Designing a nanobody against Immunity protein 8

A loop phenylalanine stood out on Immunity protein 8, from Bacillota, where CDR1, CDR3 and the framework of the starting nanobody all met its ring. Every structure and binding outcome described here came from computation, and none was measured.

Target sequence: MVVPVLKATHTFFEPETEDDFCIAVVADIGVLNSDGADQFYFSVISPKAIIKELEDVKVLNGRGYLIVQKFNLDIVRKEINKILEDCIRPTWDEVAKAINRHLNWEYDNIQYETLEEAMARLNKDN

Starting nanobody: DVQLQESGGGLVQAGGSLRLSCAASGSLASFKLAGWWRQAPGKEREFVARITSDGDTELADSVKGRFTISIDSAENTLALQMNRLKPEDTAVYYCFAFRFRFYWGQGTQVTVSS

Predicted structure:
């Protein structure tokens, strides 16, 4: 079983105000006692900022957000660790896919085709 | 929602220049952060450059002095001017933007030959 460990968190800004913020966060998550980590992206967002986003979009599905009243990295790290406790799988790819249900995995949107997949696409002439 | 599309990639000789553009479906002025990441074959994704809504810029040490990030307000595009390109700059380049969440483009290939 592969056990994910939070290795680092990175933020790009400080909160604009105490109760109205949206902070881009990157978590470096890897395997205990191994070098390297994959990056997982998410927002730490206040209720006021969610209301502002809902003025632009009619629906938020909630994935990729941690909603907090006050920005506190200790709270954020604690929540990430709770997520990771439920993401133990036989392989790293399975672990990363499980984390991706909550946080945006850097490789989730990268598509490549196997030879079999490419042949299926080319043979699908209707 | 913000949809991002990169363009301007291609093949260039070492020492050459290339300009990448990233078009956004919404106003780039509404985001808090935009920038570029790149990924070379077999390597982790690497930060390249970012620009904030205040106009503050940051570039990775490996490209500082060679690359410039900017926003073209008239065309509503994010640009990455890449000068004095090296073979080590070969990668797929992705633009990103952040307002309330991260948005990513599909990437554009840059190949720098010796």
């Amino acid at each position: 079983m592969v056990v994910p460990v939070l290795k680092a968190t990175h933020t790009f800004f400080e909160p604009e105000t105490e109760d109205d913020f949206c902070i881009a966060v990157v978590a470096d998550i890897g395997v205990l006692n191994s070098d390297g980590a994959d990056q997982f992206y998410f927002s730490v967002i206040s209720p006021k900022a969610i209301i502002k986003e809902l003025e632009d979009v009619k629906v938020l599905n909630g994935r990729g957000y941690l909603i907090v009243q006050k920005f506190n990295l200790d709270i954020v790290r604690k929540e990430i660790n709770k997520i990771l406790e439920d993401c133990i799988r036989p392989t790293w790819d399975e672990v990363a896919k499980a984390i991706n249900r909550h946080l945006n995995w850097e490789y989730d949107n990268i598509q490549y085709e196997t030879l079999e997949e490419a042949m299926a696409r080319l043979n699908k002439d209707n | 929602d913000v949809q991002l599309q990169e363009s301007g990639g291609g093949l260039v000789q070492a020492g050459g220049s290339l300009r990448l553009s990233c078009a956004a479906s919404g106003s780039l002025a509404s985001f808090k952060l935009a920038g570029w990441w790149r990924q070379a074959p077999g390597k982790e994704r690497e930060f390249v450059a970012r620009i904030t809504s205040d106009g503050d810029t940051e570039l990775a040490d490996s490209v500082k002095g060679r690359f410039t990030i900017s926003i073209d307000s008239a065309e509503n595009t994010l640009a990455l001017q890449m000068n004095r390109l090296k073979p080590e700059d070969t990668a797929v380049y992705y633009c990103f933007a952040f307002r309330f969440r991260f948005y990513w483009g599909q990437g554009t290939q840059v190949t720098v030959s010796s």

Numbering runs sequentially along each chain and follows no antibody scheme. That phenylalanine was target Phe12, and the site also took in its neighbour Phe13 and a strand surface bearing Cys22, Ala24, Tyr41 and Ser43. The binder covered the loop with Lys32 and Leu33 of CDR1, and the strands with Phe98, Phe100 and Phe102 of CDR3. Each candidate was built on, and compared with, the best design so far, called the working design.

1. The mutations K32R, L33I, R99Y and R101H made the modelled interaction weaker. Binder Lys32 and Arg99 had formed salt bridges with target Glu16 and Asp56, while Leu33 lay against both loop phenylalanines. Tyrosine could not supply the charge of Arg99, but the candidate had no reliable placement, so the cause stayed open. The starting design was retained.

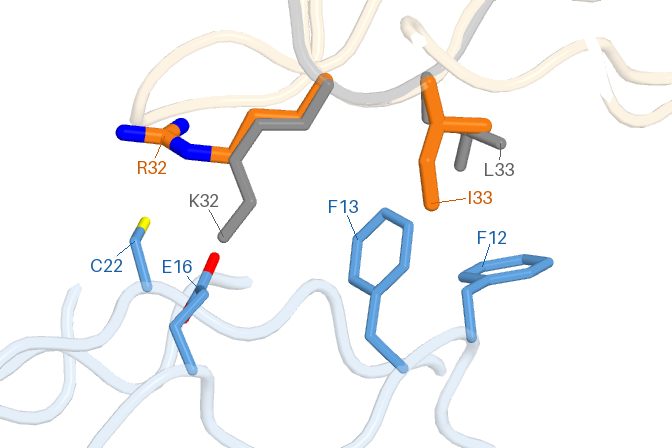
K32R and L33I, overlaid on the earlier pose near target Phe12, Phe13, Glu16 and Cys22, with old side chains gray, new ones orange and target residues blue. In every panel, a dashed line is a polar contact in that particular model; the description keeps to bonds found in a majority of the models.

2. With F98I and F100A, the modelled interaction became much weaker. Binder Phe98 had covered target Cys22, Ile23, Ala24 and Ser43, and binder Phe100 had reached from target Cys22 to the helix bearing Glu53. No dependable complex emerged, plausibly because removing both rings left too little side chain to cover this surface.

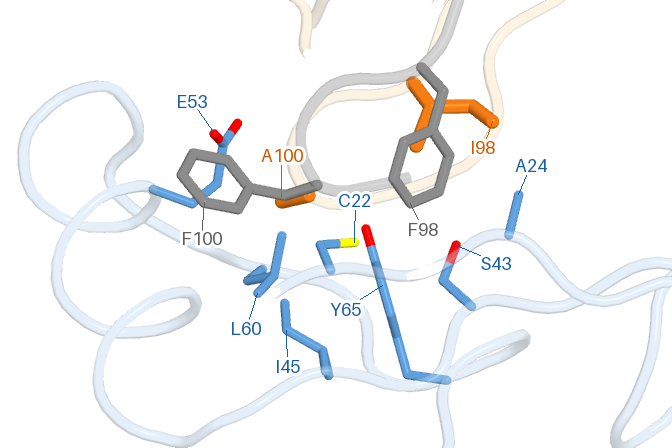
F100A and F98I beside target Cys22, Ala24, Ser43 and Glu53.

3. R99I and F102W strengthened the modelled interaction, and both entered the working design. Binder Trp102 kept the contacts with target Phe12, Ala24 and Tyr41, added Val26 and Phe42, and hydrogen-bonded to the Phe42 backbone. An indole offers a broader face than phenylalanine, plus an NH donor. It was the likelier source of the gain, since binder Ile99 gave up the salt bridge to target Asp56 and found no lasting partner.

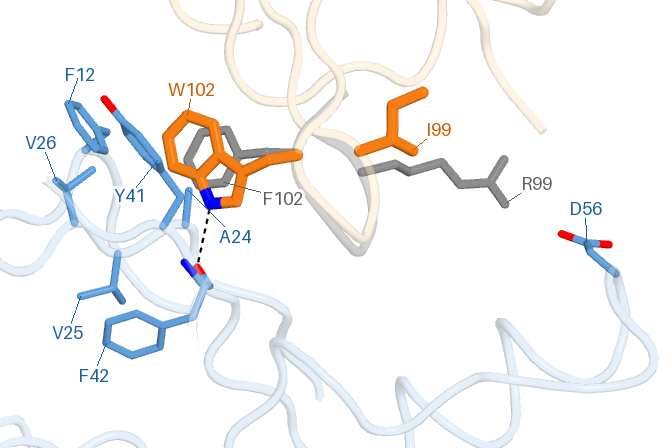
F102W and R99I with target Phe12, Val26, Tyr41, Phe42 and Asp56.

4. The candidate carrying R50F and R101E gave a stronger modelled interaction and became the working design. In CDR2, Phe50 rested on target Phe12 as arginine had, and in CDR3, residue 101 only grazed target Ser43 and Tyr65 with either charge. Elsewhere, binder Gln39 regained a hydrogen bond to target Tyr107 while binder Arg45 lost one. The contacts did not clearly explain the gain.

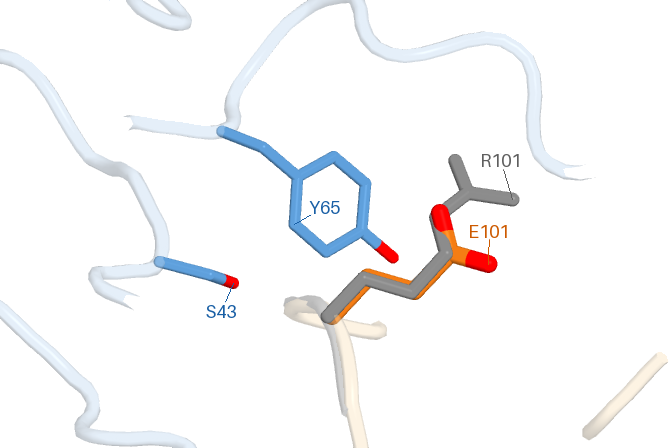
R101E near target Ser43 and Tyr65.

5. After T52I and I99R, the modelled interaction grew stronger, and both were kept. In CDR2, Thr52 had only brushed the target loop, whereas Ile52 settled against target Phe13, a suitable partner for a larger nonpolar side chain. The restored Arg99 made slight contact with target Cys22. The binder also shifted, bringing its framework Glu44 against target Gly36, so the benefit may have been spread out.

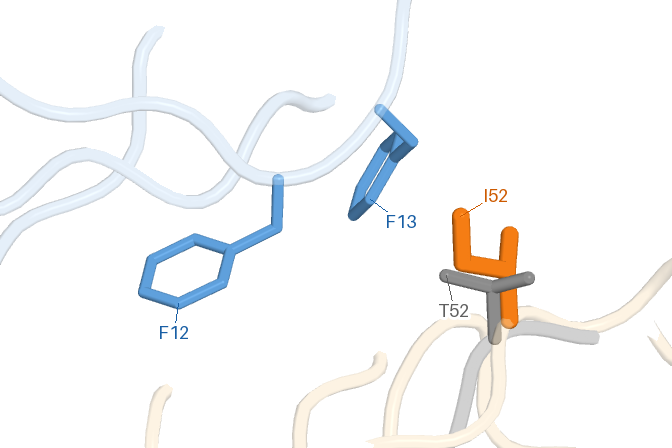
T52I beside target Phe12 and Phe13.

6. Combining K32L with W102Y left the modelled interaction far weaker. Binder Lys32 had touched target Phe13 and hydrogen-bonded to the Cys22 backbone, a bond that leucine's side chain cannot make. Tyrosine at binder position 102 remained aromatic, but was smaller than tryptophan and carried its donor elsewhere. The candidate could not be placed with confidence, and either mutation could have been responsible.

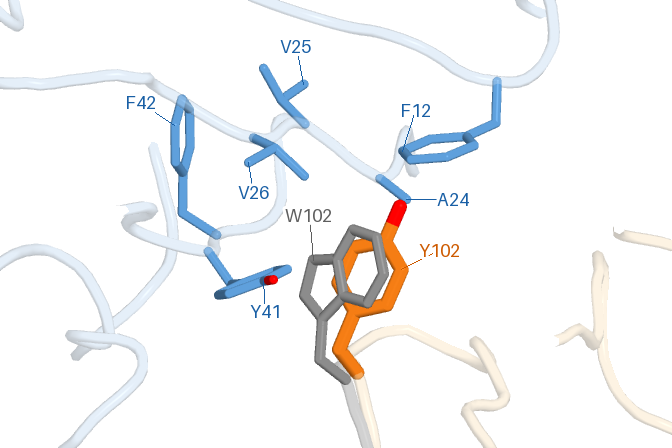
W102Y, overlaid on the earlier pose, among target Phe12, Ala24, Val26, Tyr41 and Phe42.

7. I52V and F98L weakened the modelled interaction sharply. Both preserved hydrophobic character while trimming a side chain, one that had met target Phe13 and another that had spanned Phe13 and the strands around Ala24. The new arrangement was uncertain, but the result suggested that hydrophobicity without the matching size and shape was insufficient.

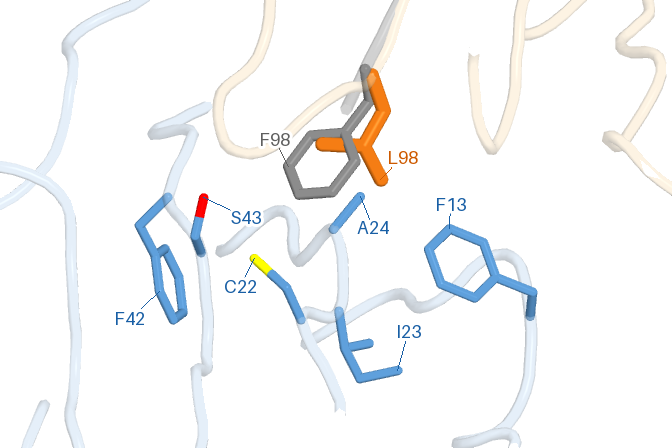
F98L, set on the earlier pose, near target Phe13, Cys22, Ala24 and Ser43.

8. K32I together with F50I produced a much weaker modelled interaction. The mutations removed the lysine amine that had bonded to the backbone of target Cys22 and the ring that had lain against target Phe12. A short, branched isoleucine would probably reproduce neither contact well, although no trustworthy structure was available to show this.

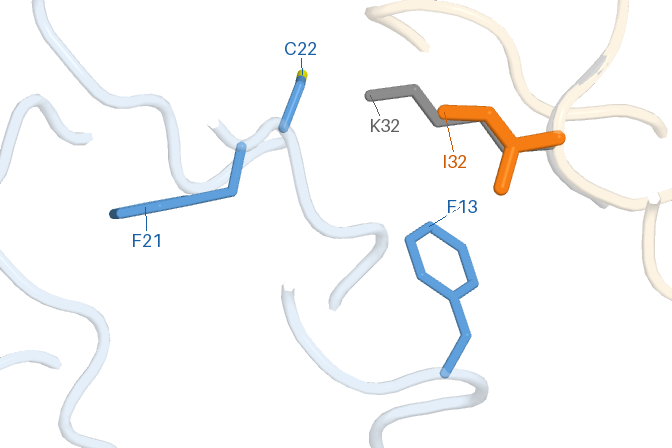
K32I, placed on the earlier pose, with target Phe13, Phe21 and Cys22.

9. With K32Q, L33V and W102F, the modelled interaction got weaker. Binder Gln32 and Val33 preserved their predecessors' contacts, including the hydrogen bond to target Cys22. Binder Phe102, however, lost touch with target Val26 and Phe42 and could not bond to the Phe42 backbone. This mirrored candidate 3 and again pointed to the indole, without isolating it.

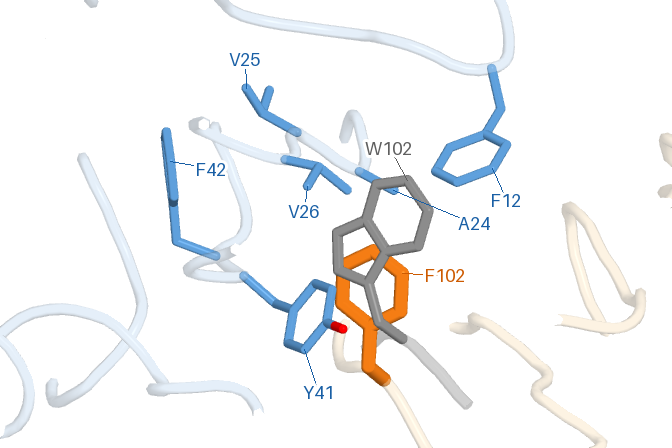
W102F among target Phe12, Ala24, Val26, Tyr41 and Phe42.

10. The pair S53A and F98A made the modelled interaction far weaker. Ser53 in CDR2 had no persistent partner, whereas binder Phe98 had touched target Phe13, Cys22, Ile23, Ala24 and Ser43. Cutting that ring back to a methyl group was the more probable cause, though the resulting complex was too uncertain to inspect.

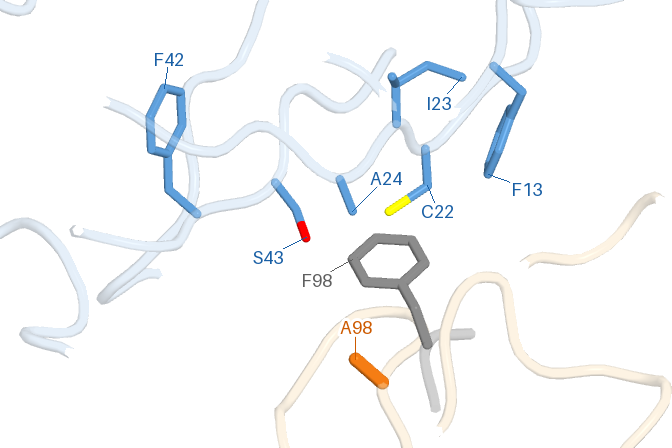
F98A with target Phe13, Cys22, Ile23, Ala24 and Ser43.

11. When L33Y and F98R were introduced, the modelled interaction weakened greatly. No convincing binding geometry was found. Tyrosine may have been too bulky where binder Leu33 had met target Phe12 and Phe13, and arginine would have brought a flexible, charged chain to the largely nonpolar patch around target Ala24.

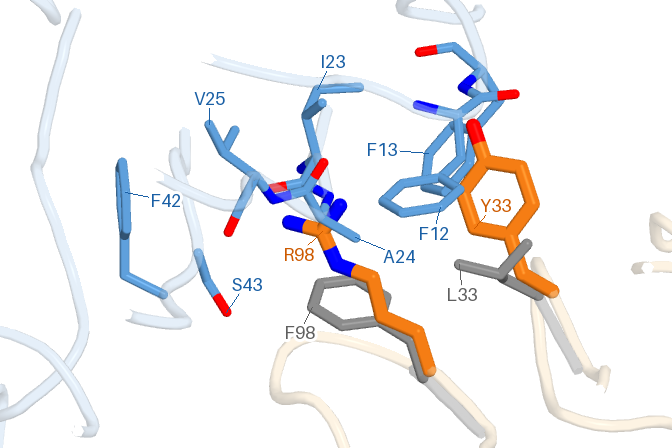
F98R and L33Y, overlaid on the earlier pose, near target Phe12, Phe13, Ala24 and Ser43.

12. I52Y and S53A gave a weaker modelled interaction. Binder Tyr52 still met target Phe13 and even added a hydrogen bond to the Phe12 backbone, while binder residue 53 remained without a steady partner. The contacts did not account for the loss. In general, a new hydrogen bond need not repay the cost of taking its partners out of water.

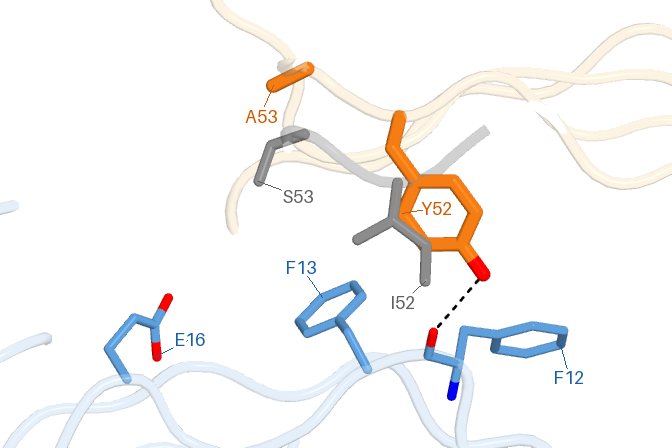
I52Y and S53A near target Phe12, Phe13 and Glu16.

13. Under L33F and F100I, the modelled interaction became much weaker. Binder Phe33 extended to target Ala24, and binder Phe98 lost its contact with target Phe13, suggesting that the two rings competed for space. Binder Ile100 stayed against target Cys22 and Glu53 but lost the Ile45 contact and the backbone hydrogen bond to Tyr65. Framework Glu44 also let go of target Gly36 and Ala37.

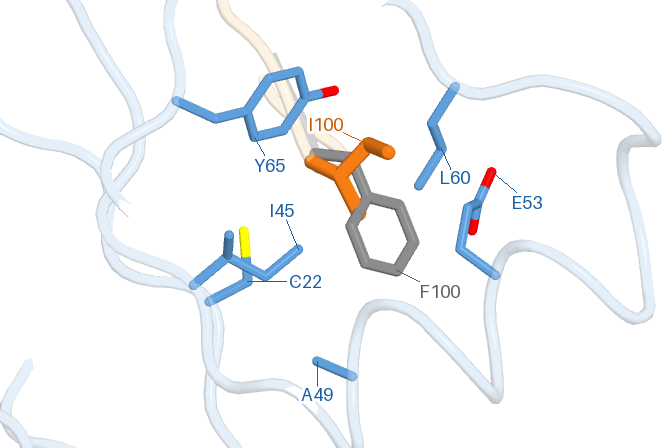
F100I among target Cys22, Ile45, Glu53 and Tyr65.

14. F100E with W102Y weakened the modelled interaction severely. Binder Phe100 had lain against target Cys22, Ile45 and Glu53, so glutamate there would have faced nonpolar groups and a like charge. The indole that bonded to target Phe42 was also gone. Both explanations remained inferences, as the binder's position was unresolved, and candidate 5 was still the working design.

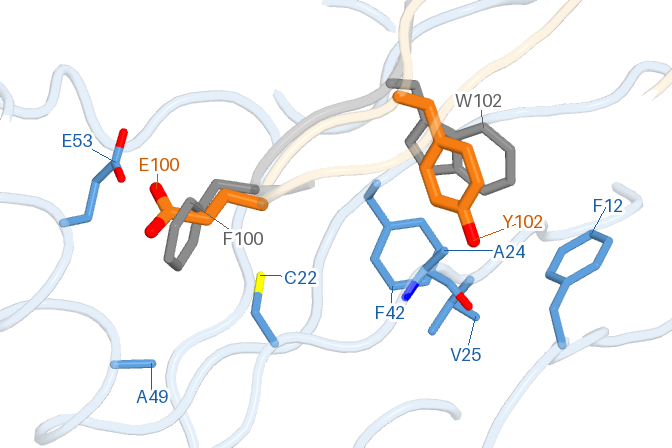
W102Y and F100E, set on the earlier pose, with target Phe12, Cys22, Phe42 and Glu53.

15. L33V, I52L, F98H and F100I made the modelled interaction stronger, and all were carried forward. Binder His98 kept a flat ring over target Cys22 and Ala24 and added a hydrogen bond to Ser43, while binder Val33 and Leu52 maintained the loop contacts. The pose moved, bringing binder Phe96 onto target Phe12 and costing binder Lys32 its bond to target Cys22. Binder Ile100 held backbone bonds to both target Ser43 and Tyr65, unlike in candidate 13, so its fit seemed to depend on the accompanying mutations.

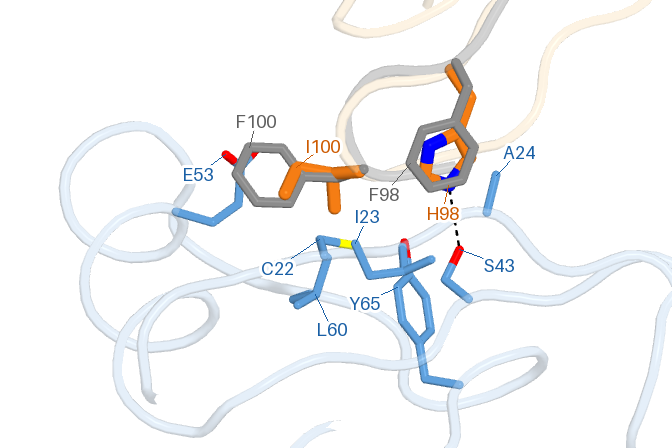
F100I and F98H beside target Cys22, Ala24, Ser43, Glu53 and Tyr65.

16. F50M and F96I led to a far weaker modelled interaction. Binder Met50 still touched target Phe12, but Ile96 in CDR3 left that ring for target Tyr41. As the binder shifted, its Trp37 lost target Gln39 and its His98 lost target Cys22. Removing two aromatic neighbours of target Phe12 may have unsettled the wider interface.

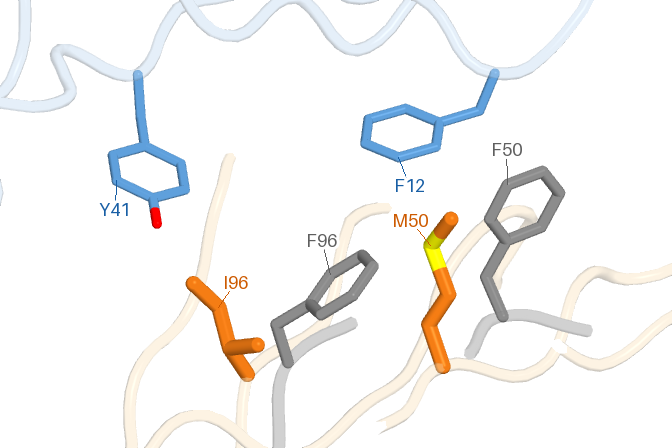
F50M and F96I with target Phe12 and Tyr41.

17. With V33I, F96H and E101G, the modelled interaction got much weaker. Binder Ile33 kept the loop contacts and Gly101 gained a backbone hydrogen bond to target Tyr65, but binder His96 lost target Phe12 and only skimmed Tyr41. The pose changed, and framework Arg45 exchanged its salt bridge with target Glu106 for other contacts. As in candidate 16, loss of the Phe96 contact was a plausible contributor.

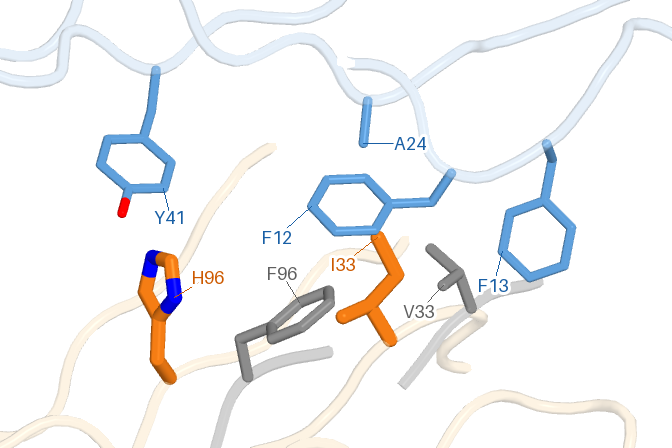
V33I and F96H near target Phe12, Phe13, Ala24 and Tyr41.

18. A29S, A34T and F50R yielded a stronger modelled interaction and joined the working design. Neither CDR1 mutation made a lasting target contact. Binder Arg50 lay against target Phe12 and hydrogen-bonded to its backbone, a double role suited to a long chain ending in a flat donor group. Framework Phe47 also reached that ring, and binder Arg45 gained a backbone bond to target Gln39. Since candidate 4 had improved while losing Arg50, any advantage of arginine probably depended on its surroundings.

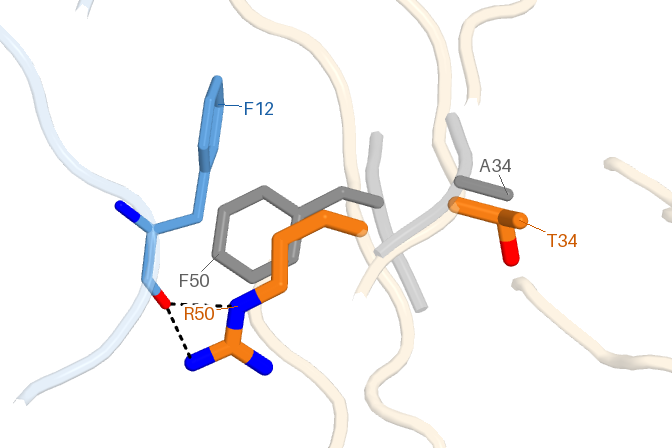
F50R and A34T with target Phe12.

19. F96G, H98N and W102I left the modelled interaction far weaker. They removed the CDR3 rings that had met target Phe12, the patch at Cys22 and Ala24, and the strand surface from Val26 across to Phe42. No reliable complex was predicted, consistent with a broad loss of packing, though the share of each mutation was unknown.

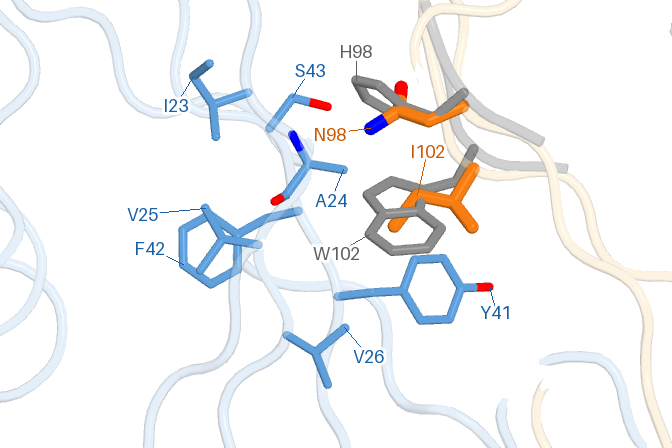
W102I and H98N, overlaid on the earlier pose, among target Ala24, Val26, Tyr41, Phe42 and Ser43.

Candidate 18 was the best design overall, with a confidently predicted interface and a far stronger modelled interaction than the start. Its net mutations were A29S, L33V, A34T, T52L, F98H, F100I, R101E and F102W.

Final nanobody: DVQLQESGGGLVQAGGSLRLSCAASGSLSSFKVTGWWRQAPGKEREFVARILSDGDTELADSVKGRFTISIDSAENTLALQMNRLKPEDTAVYYCFAHRIEWYWGQGTQVTVSS

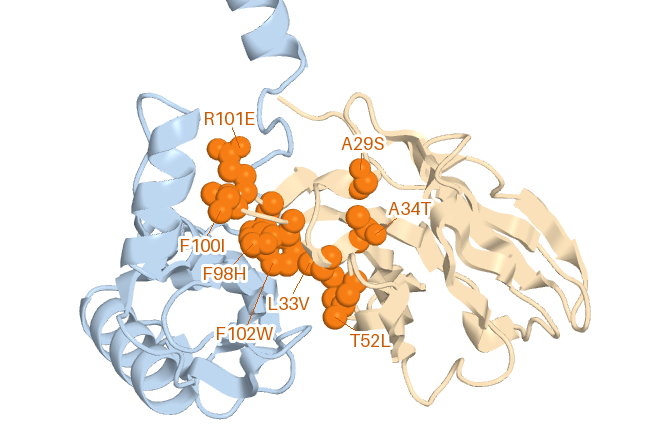
The whole final complex, with the target pale blue, the binder pale orange and side chains that differ from the start as orange spheres.

The predictions favored a CDR3 that combined packing with hydrogen bonds along the target's strands. That meant tryptophan at binder position 102, reaching target Val26 and the Phe42 backbone, and a flat ring at 98, histidine or phenylalanine, over target Cys22 and Ala24. Binder position 100 suited phenylalanine or, in suitable company, isoleucine, with its backbone bonded to target Ser43 and Tyr65.

Around target Phe12 and Phe13, they favored binder Phe96 and Lys32, arginine or phenylalanine at 50, valine or leucine at 33, and leucine or isoleucine at 52. Framework Gln39, Glu44 and Arg45 added polar contacts with target Tyr107, Ala37 and Glu106.

The predictions disfavored non-aromatic residues at binder position 98, smaller ones at 102, alanine or glutamate at 100, bulky rings at 33 or 52, and replacement of Lys32 or Phe96. Because every candidate combined mutations, each of these preferences remained an inference from the overall pattern.